Swapping residues in a nanobody against a bacterial transcriptional regulator

The target is a transcriptional regulator from Alphaproteobacteria: MLSGIQIKMARSALDWSLKDLADACGLSEKTIRRLESERMIQSTTVKTLTLVKSTLEAAGIEFLGTPDDRPGIRIGRPSSKCE

The starting nanobody, numbered sequentially along its chain, is: QVQLQESGGGLVMTGGSLRLSCAVSGRLSAGGAVAWFRQAPGKEREFVSGMMLINEETYSADSVKDRFTISRDKTKNTVYLQMNSLKPEDTAVYYCAAARKFFAPTYPSPSAYDYWGQGTQVTVSS

Here is the predicted structure of the unmutated complex.
């Protein structure tokens, strides 16, 4: 479960515009803007949220906390765990 | 505007080593990437090695992953390709490229990259 502000934090850390994230996800800018405006992203958007979340994680973002408890991000470390 | 300038190419014997440099002028996006591509005569430009800028995670083509290493010196804003155990089939023009966005499904494609250098010739002789 993510909040819209966590998506915005991640996008900002990557120095991406709304268009950049939308293109990376294969979604519209309107969809990204809607998700970023929600305090708690609802279950009716779970597939879209999963796609946005996985796209940002693949770009090096780690999500922390929950919408109600210290929502945040950190930069993921290089993939070194091939074991 | 970003400009890329390669250097360090040349003639080297089979089994030798060479280090290519790519000087980056301008500012790259933290969520972007840098990469090396190469093009042999009569062939398409192919991916060699690349790096995500946000965390410096690297990725390489299978044909070179045990021999070539990409690295970066942030203080000089320069990207390197260390090429070891060179073979005649490594002969090509090597290009430095940069993308504003790292995009996992398309990172091996030249179309994923926004900025390109002029290329530097690497020739590996017997």
């Amino acid at each position: 479960m993510l909040s819209g502000i966590q998506i915005k934090m991640a996008r900002s850390a990557l120095d991406w515009s709304l268009k950049d994230l939308a293109d990376a996800c294969g979604l519209s800018e309107k969809t990204i803007r809607r998700l970023e405006s929600e305090r708690m992203i609802q279950s009716t958007t779970v597939k879209t949220l999963t796609l946005v979340k996985s796209t940002l994680e693949a770009a090096g973002i780690e999500f922390l906390g929950t919408p109600d408890d210290r929502p945040g991000i950190r930069i993921g470390r290089p993939s070194s765990k091939c074991e | 505007q970003v400009q890329l300038q390669e250097s360090g190419g040349g003639l080297v014997m089979t089994g030798g080593s060479l280090r290519l440099s790519c000087a980056v002028s301008g500012r790259l996006s933290a969520g972007g990437a840098v990469a090396w591509f190469r093009q042999a005569p009569g062939k398409e430009r192919e991916f060699v090695s690349g790096m995500m800028l946000i965390n410096e995670e690297t990725y390489s083509a299978d044909s070179v992953k045990d021999r070539f290493t990409i690295s970066r010196d942030k203080t000089k804003n320069t990207v390197y390709l260390q090429m070891n155990s060179l073979k005649p089939e490594d002969t090509a023009v090597y290009y430095c490229a940069a993308a504003r966005k790292f995009f996992a499904p398309t990172y091996p494609s030249p179309s994923a990259y926004d900025y390109w250098g002029q290329g530097t010739q690497v020739t590996v002789s017997s």

All structures and outcomes here are computed predictions, untested by experiment.

What happens when the binder's phenylalanine 102, a CDR3 residue that grazes the target's Trp16 and Ala58, is changed to leucine? The candidate is predicted to bind worse than the starting design, which remains the baseline. It cannot be placed reliably on the target, so the reason is uncertain, though the ring may matter more than its light contacts suggest.

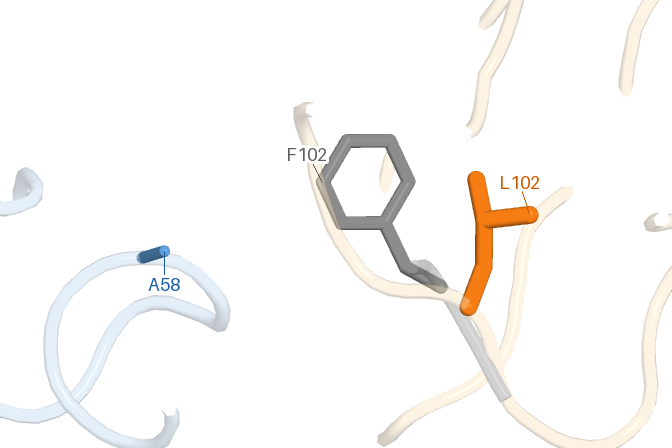
Phenylalanine 102 to leucine is shown near the target's Ala58, with the old side chain gray, the new one orange and the target blue. In every panel, a dashed line is a polar contact in that particular model; the text follows the consensus of the predictions, so the two can differ.

In CDR2, Glu57 has no lasting contact with the target, so what comes of swapping glutamate 57 to tyrosine? The result is about level with the baseline, and the swap is not kept. The tyrosine rests against the target's Arg77 and Pro78, while the binder's Met52 reaches Pro78 and its Asn55 meets the target's Ile75. Extra contacts alone evidently need not improve a design.

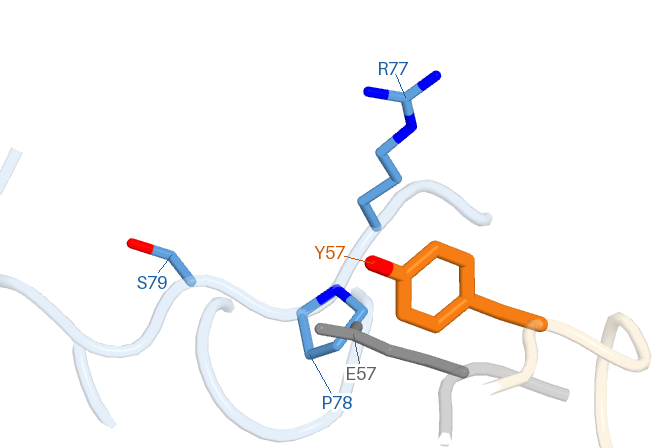
Glutamate 57 to tyrosine is shown beside the target's Arg77, Pro78 and Ser79.

Also in CDR2, Asn55 hydrogen-bonds to the backbone of Gly76 in a target loop. How does asparagine 55 to leucine fare? Predicted binding is essentially unchanged, and the baseline stays. Leucine lies against the target's Gly60, Gly76 and Arg77. Elsewhere, the binder's Ala30 meets the target's Leu14, and its Arg100 gains a backbone hydrogen bond with the target's Trp16. These gains may simply offset the lost bond.

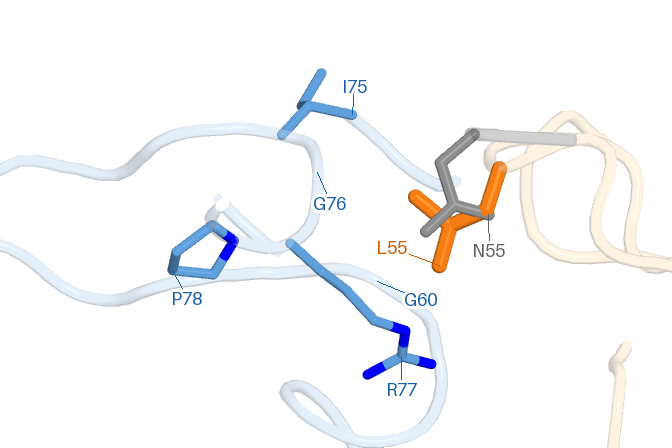
Asparagine 55 to leucine is shown with the target's Gly60 and Ile75 through Pro78.

What if asparagine 55 to tyrosine comes together with phenylalanine 102 to asparagine, replacing both the bond partner of the target's Gly76 and the ring near its Trp16 and Ala58? This candidate is inferior by the score and is dropped. No dependable binding arrangement emerges. Losing Phe102 is a plausible cause, given the leucine result there, but the two swaps cannot be separated.

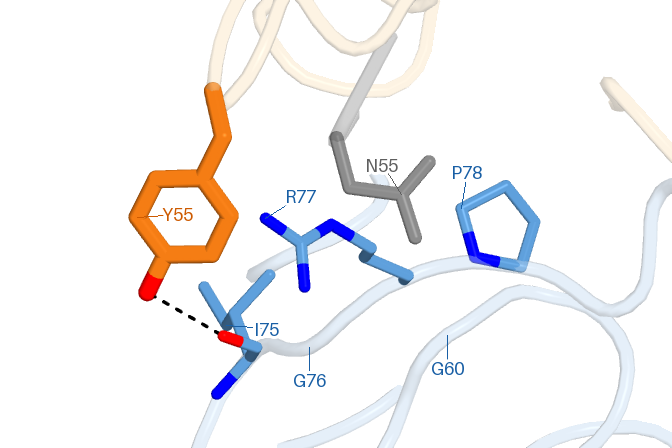
Asparagine 55 to tyrosine is shown with the target's Gly60 and Ile75 through Pro78.

Over in CDR1, Ser29 hydrogen-bonds to the backbone of the target's Leu14. Does serine 29 to lysine make a difference? By the score it is roughly a tie, so serine stays. Lysine contacts the target's Asp15, hydrogen-bonds to its backbone and forms a salt bridge with Asp20. The binder's Arg100 and Lys101 already pair with Asp20, so another positive charge may add little.

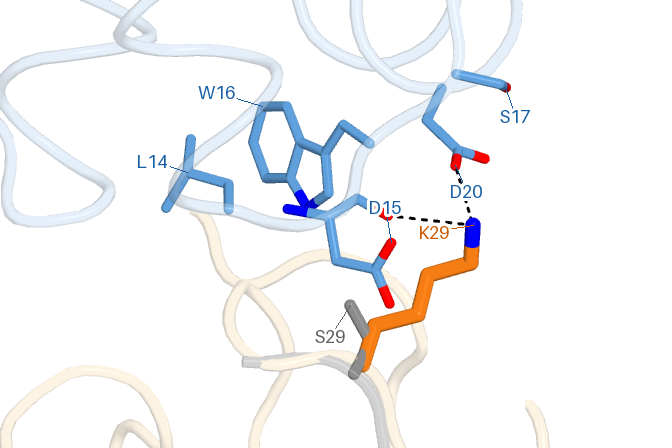
Serine 29 to lysine is shown with the target's Leu14 through Ser17 and Asp20.

How about asparagine 55 to valine, which puts a short, branched side chain in place of the amide bonded to the target's Gly76? The candidate is predicted to bind about as well as the baseline, which stands. Valine only brushes the target's Gly60 and Gly76. With so little replacing it, the original hydrogen bond appears dispensable.

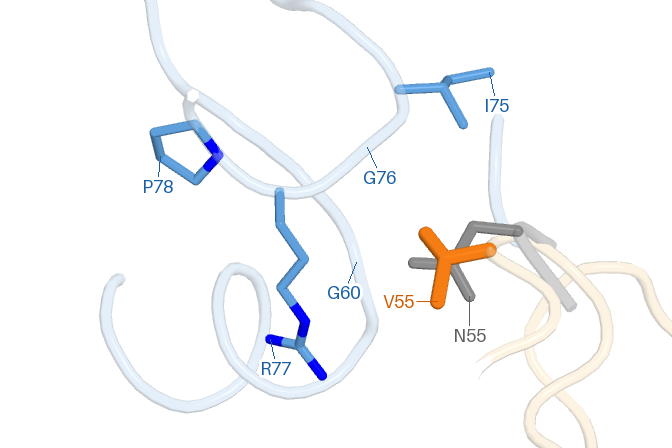
Asparagine 55 to valine is shown with the target's Gly60 and Ile75 through Pro78.

Gly31 in CDR1 shares a backbone-to-backbone hydrogen bond with the target's Leu14, and Ile54 in CDR2 sits against that leucine and the target's Ile75. What follows from glycine 31 to serine plus isoleucine 54 to threonine? Predicted binding is worse, and neither swap is kept. The complex is too uncertain to read contacts from. Serine might crowd the backbone pairing, or threonine might be too small and polar for the hydrophobic patch.

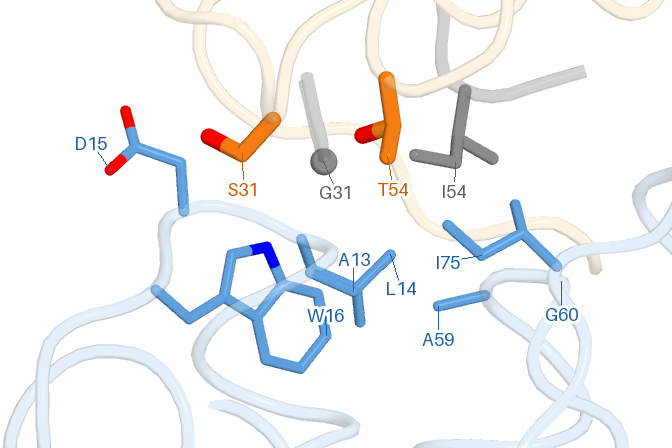
Glycine 31 to serine and isoleucine 54 to threonine are shown with target residues including Leu14, Trp16 and Ile75.

Neither Gly32 in CDR1 nor Pro108 in CDR3 touches the target consistently. What is the effect of glycine 32 to serine with proline 108 to glycine? The pair is inferior by the score and is set aside. The candidate has no trustworthy placement, and contacts do not explain why. Glycine and proline strongly influence backbone shape, so either swap could alter a loop.

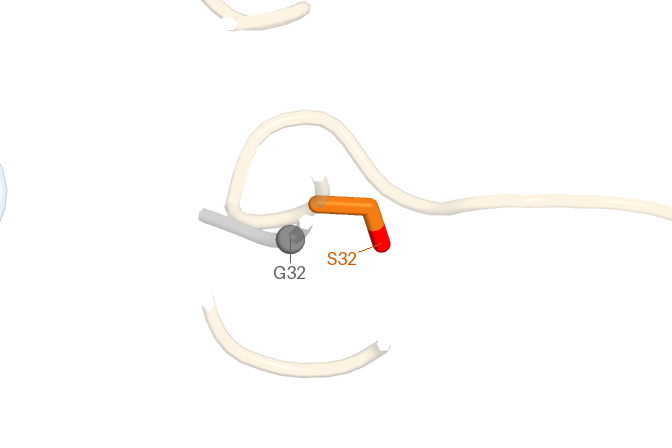
Glycine 32 to serine is shown, with no target residue close enough to draw.

What does glycine 31 to proline do on its own, at the position whose backbone bonds to the target's Leu14? This candidate is predicted to bind worse, leaving the baseline in place. Again the nanobody finds no convincing position. Proline restricts the backbone and lacks an amide hydrogen, and both candidates altered here fit the idea that the close approach needs glycine's small size or flexibility.

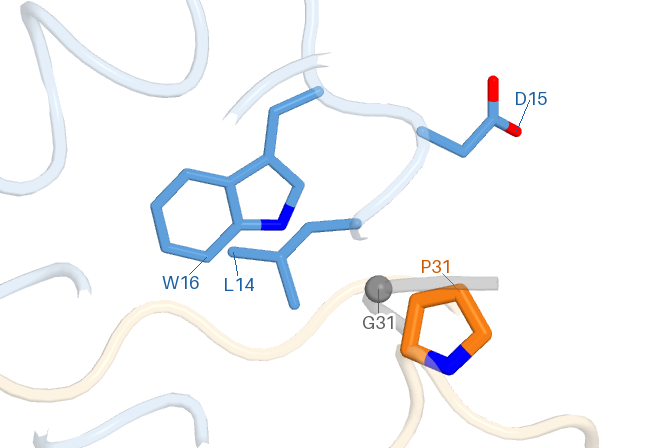
Glycine 31 to proline is shown beside the target's Leu14, Asp15 and Trp16.

In CDR3, Phe103 leans on the target's Ala24, while Ala104 has no regular partner. How do phenylalanine 103 to leucine and alanine 104 to leucine perform together? The candidate is superior by the score and becomes the baseline. Leu103 settles against the target's helical Thr55, Ala58 and Ala59, and the backbone of Leu104 hydrogen-bonds to that of Ala58. The binder's Lys101 also gains a salt bridge with the target's Asp23. The loop seems to fit this helix more closely, although neither swap can take the credit alone.

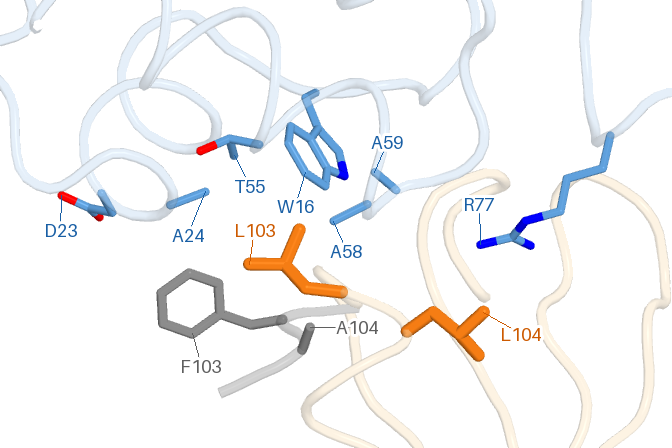
Phenylalanine 103 to leucine and alanine 104 to leucine are shown with target residues including Ala24, Thr55, Ala58 and Ala59.

With both leucines carried forward, the binder's Phe102 lightly contacts the target's Trp16, Ala58 and Ala59. What does phenylalanine 102 to tyrosine bring? It is predicted to bind worse, so phenylalanine stays. Tyrosine keeps the same faint contacts, but the salt bridge between the binder's Lys101 and the target's Asp23 disappears. Taken with the leucine and asparagine candidates, this suggests that the position suits an aromatic ring without a polar group.

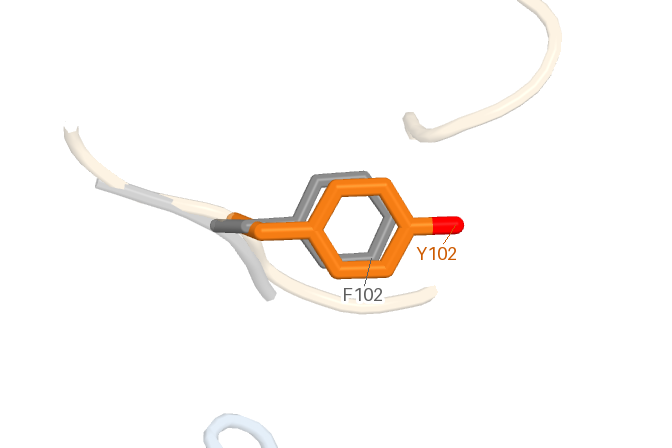
Phenylalanine 102 to tyrosine is shown, with no target residue near enough to be included.

The binder's Asn55 now just skims the target's Ile75, Gly76 and Arg77. How does asparagine 55 to aspartate, similar in shape but negatively charged, turn out? The score puts it below the baseline, and it is not adopted. Aspartate stays loosely against Gly76 and Arg77, and the binder's Leu104 gains contact with that arginine. Since leucine and valine are tolerated in the earlier baseline, the charge may be the problem, as it is costly to strip of water and forms no salt bridge here.

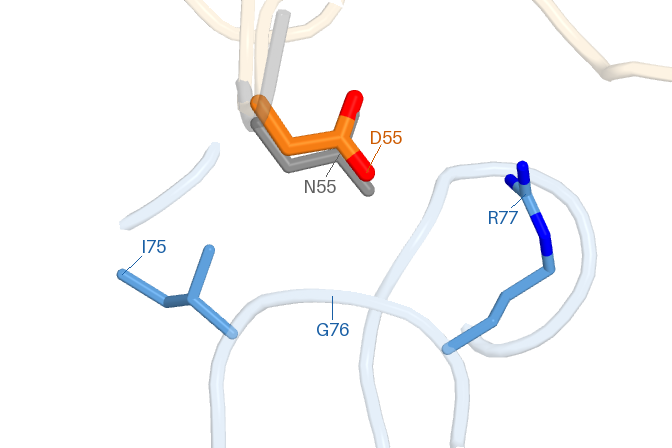
Asparagine 55 to aspartate is shown beside the target's Ile75, Gly76 and Arg77.

Met52 in CDR2 rests against the target's Ala59. What results from methionine 52 to valine? Binding is predicted to be worse, and methionine is retained. Valine makes no persistent contact with the target. Both side chains are nonpolar, so the likely difference is methionine's longer reach.

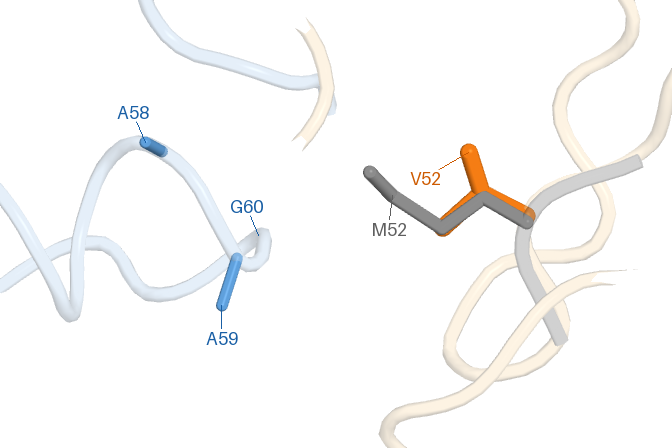
Methionine 52 to valine is shown with the target's Ala58, Ala59 and Gly60.

What about serine 29 to isoleucine, which exchanges the hydroxyl bonded to the backbone of the target's Leu14 for a branched hydrocarbon? The candidate is predicted to bind better and takes over as the baseline. Ile29 lies against the target's Asp15, and the binder's Ala30 now contacts Leu14. Lysine also reaches Asp15, without benefit in the earlier baseline, so the gain may come from a more rigid, nonpolar side chain that helps seat CDR1.

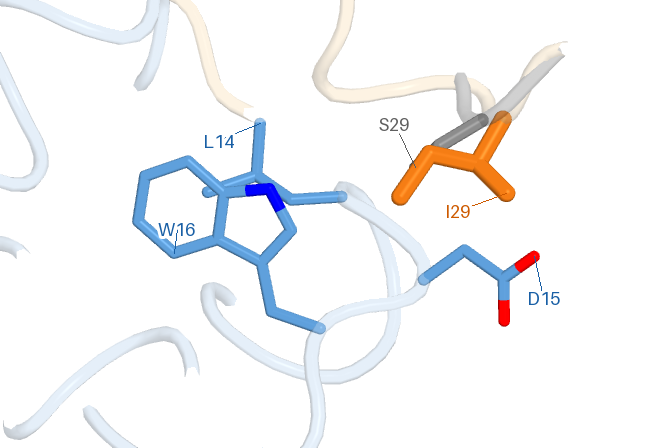
Serine 29 to isoleucine is shown beside the target's Leu14, Asp15 and Trp16.

The binder's Pro108 still has no stable contact with the target. Does proline 108 to arginine change anything? It proves superior by the score and joins the baseline. Arginine has no steady target partner either, but contacts shift elsewhere. The binder's Gly31 and Arg100 gain backbone hydrogen bonds with the target's Trp16, and its Met52 reaches the target's Pro78. Meanwhile, the binder's Ala30 leaves the target's Leu14, and its Lys101 loses the bridge to Asp23. The benefit is probably indirect, perhaps through a change in CDR3 shape.

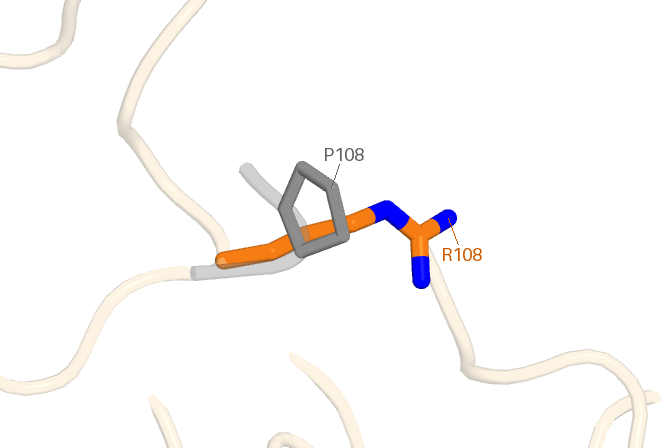
Proline 108 to arginine is shown, with no target residue within drawing distance.

The binder's Leu103 now sits against the target's Ala58 and Ala59. What happens with leucine 103 to isoleucine, which moves the side chain's branch closer to the backbone? This candidate is predicted to bind worse, so leucine remains. Isoleucine keeps Ala58 but contacts the target's Trp16 instead of Ala59, suggesting that shape matters along this helix as well as hydrophobicity.

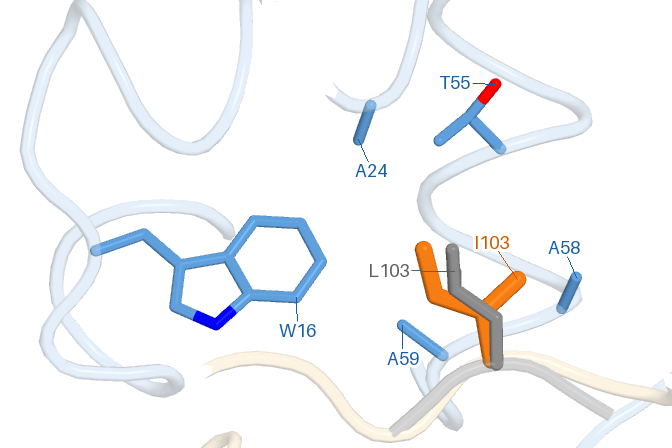
Leucine 103 to isoleucine is shown with the target's Trp16, Ala24, Thr55, Ala58 and Ala59.

The best design carries serine 29 to isoleucine, phenylalanine 103 to leucine, alanine 104 to leucine and proline 108 to arginine. It is predicted to bind far better than the start, and its interface is modelled with confidence.

Its sequence is: QVQLQESGGGLVMTGGSLRLSCAVSGRLIAGGAVAWFRQAPGKEREFVSGMMLINEETYSADSVKDRFTISRDKTKNTVYLQMNSLKPEDTAVYYCAAARKFLLPTYRSPSAYDYWGQGTQVTVSS

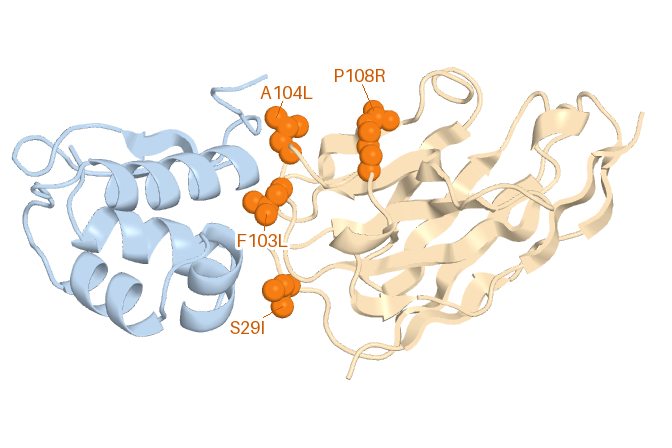
The whole final complex is shown with the target pale blue, the binder pale orange and the side chains that differ from the start as orange spheres.

The predictions favor a binder that combines backbone hydrogen bonds with well-fitted nonpolar side chains. In CDR1, that means glycine at 31 to bond with the target's Leu14 and Trp16, and isoleucine at 29 against its Asp15, which also forms a salt bridge with the binder's Arg27. In CDR2, long Met52 reaches the target's Pro78, and hydrophobic Ile54 covers its Leu14 and Ile75.

In CDR3, Arg100 pairs with the target's Asp20 and Lys101 lies along its Trp16, Asp20 and Ala24, though no swap tests either. The predictions prefer phenylalanine at 102 against the target's Pro78, leucine at 103 on its Ala58 and Ala59, and arginine over proline at 108. Leu104, introduced only alongside Leu103, bonds to the backbone of the target's Ala58 and contacts its Pro78 and Ser79.

Positions 55 and 57 offer some freedom, but no predicted gain from the swaps tried. The predictions argue against a negative charge at 55, shortening Met52, moving the branch of Leu103, or replacing Gly31 or Phe102.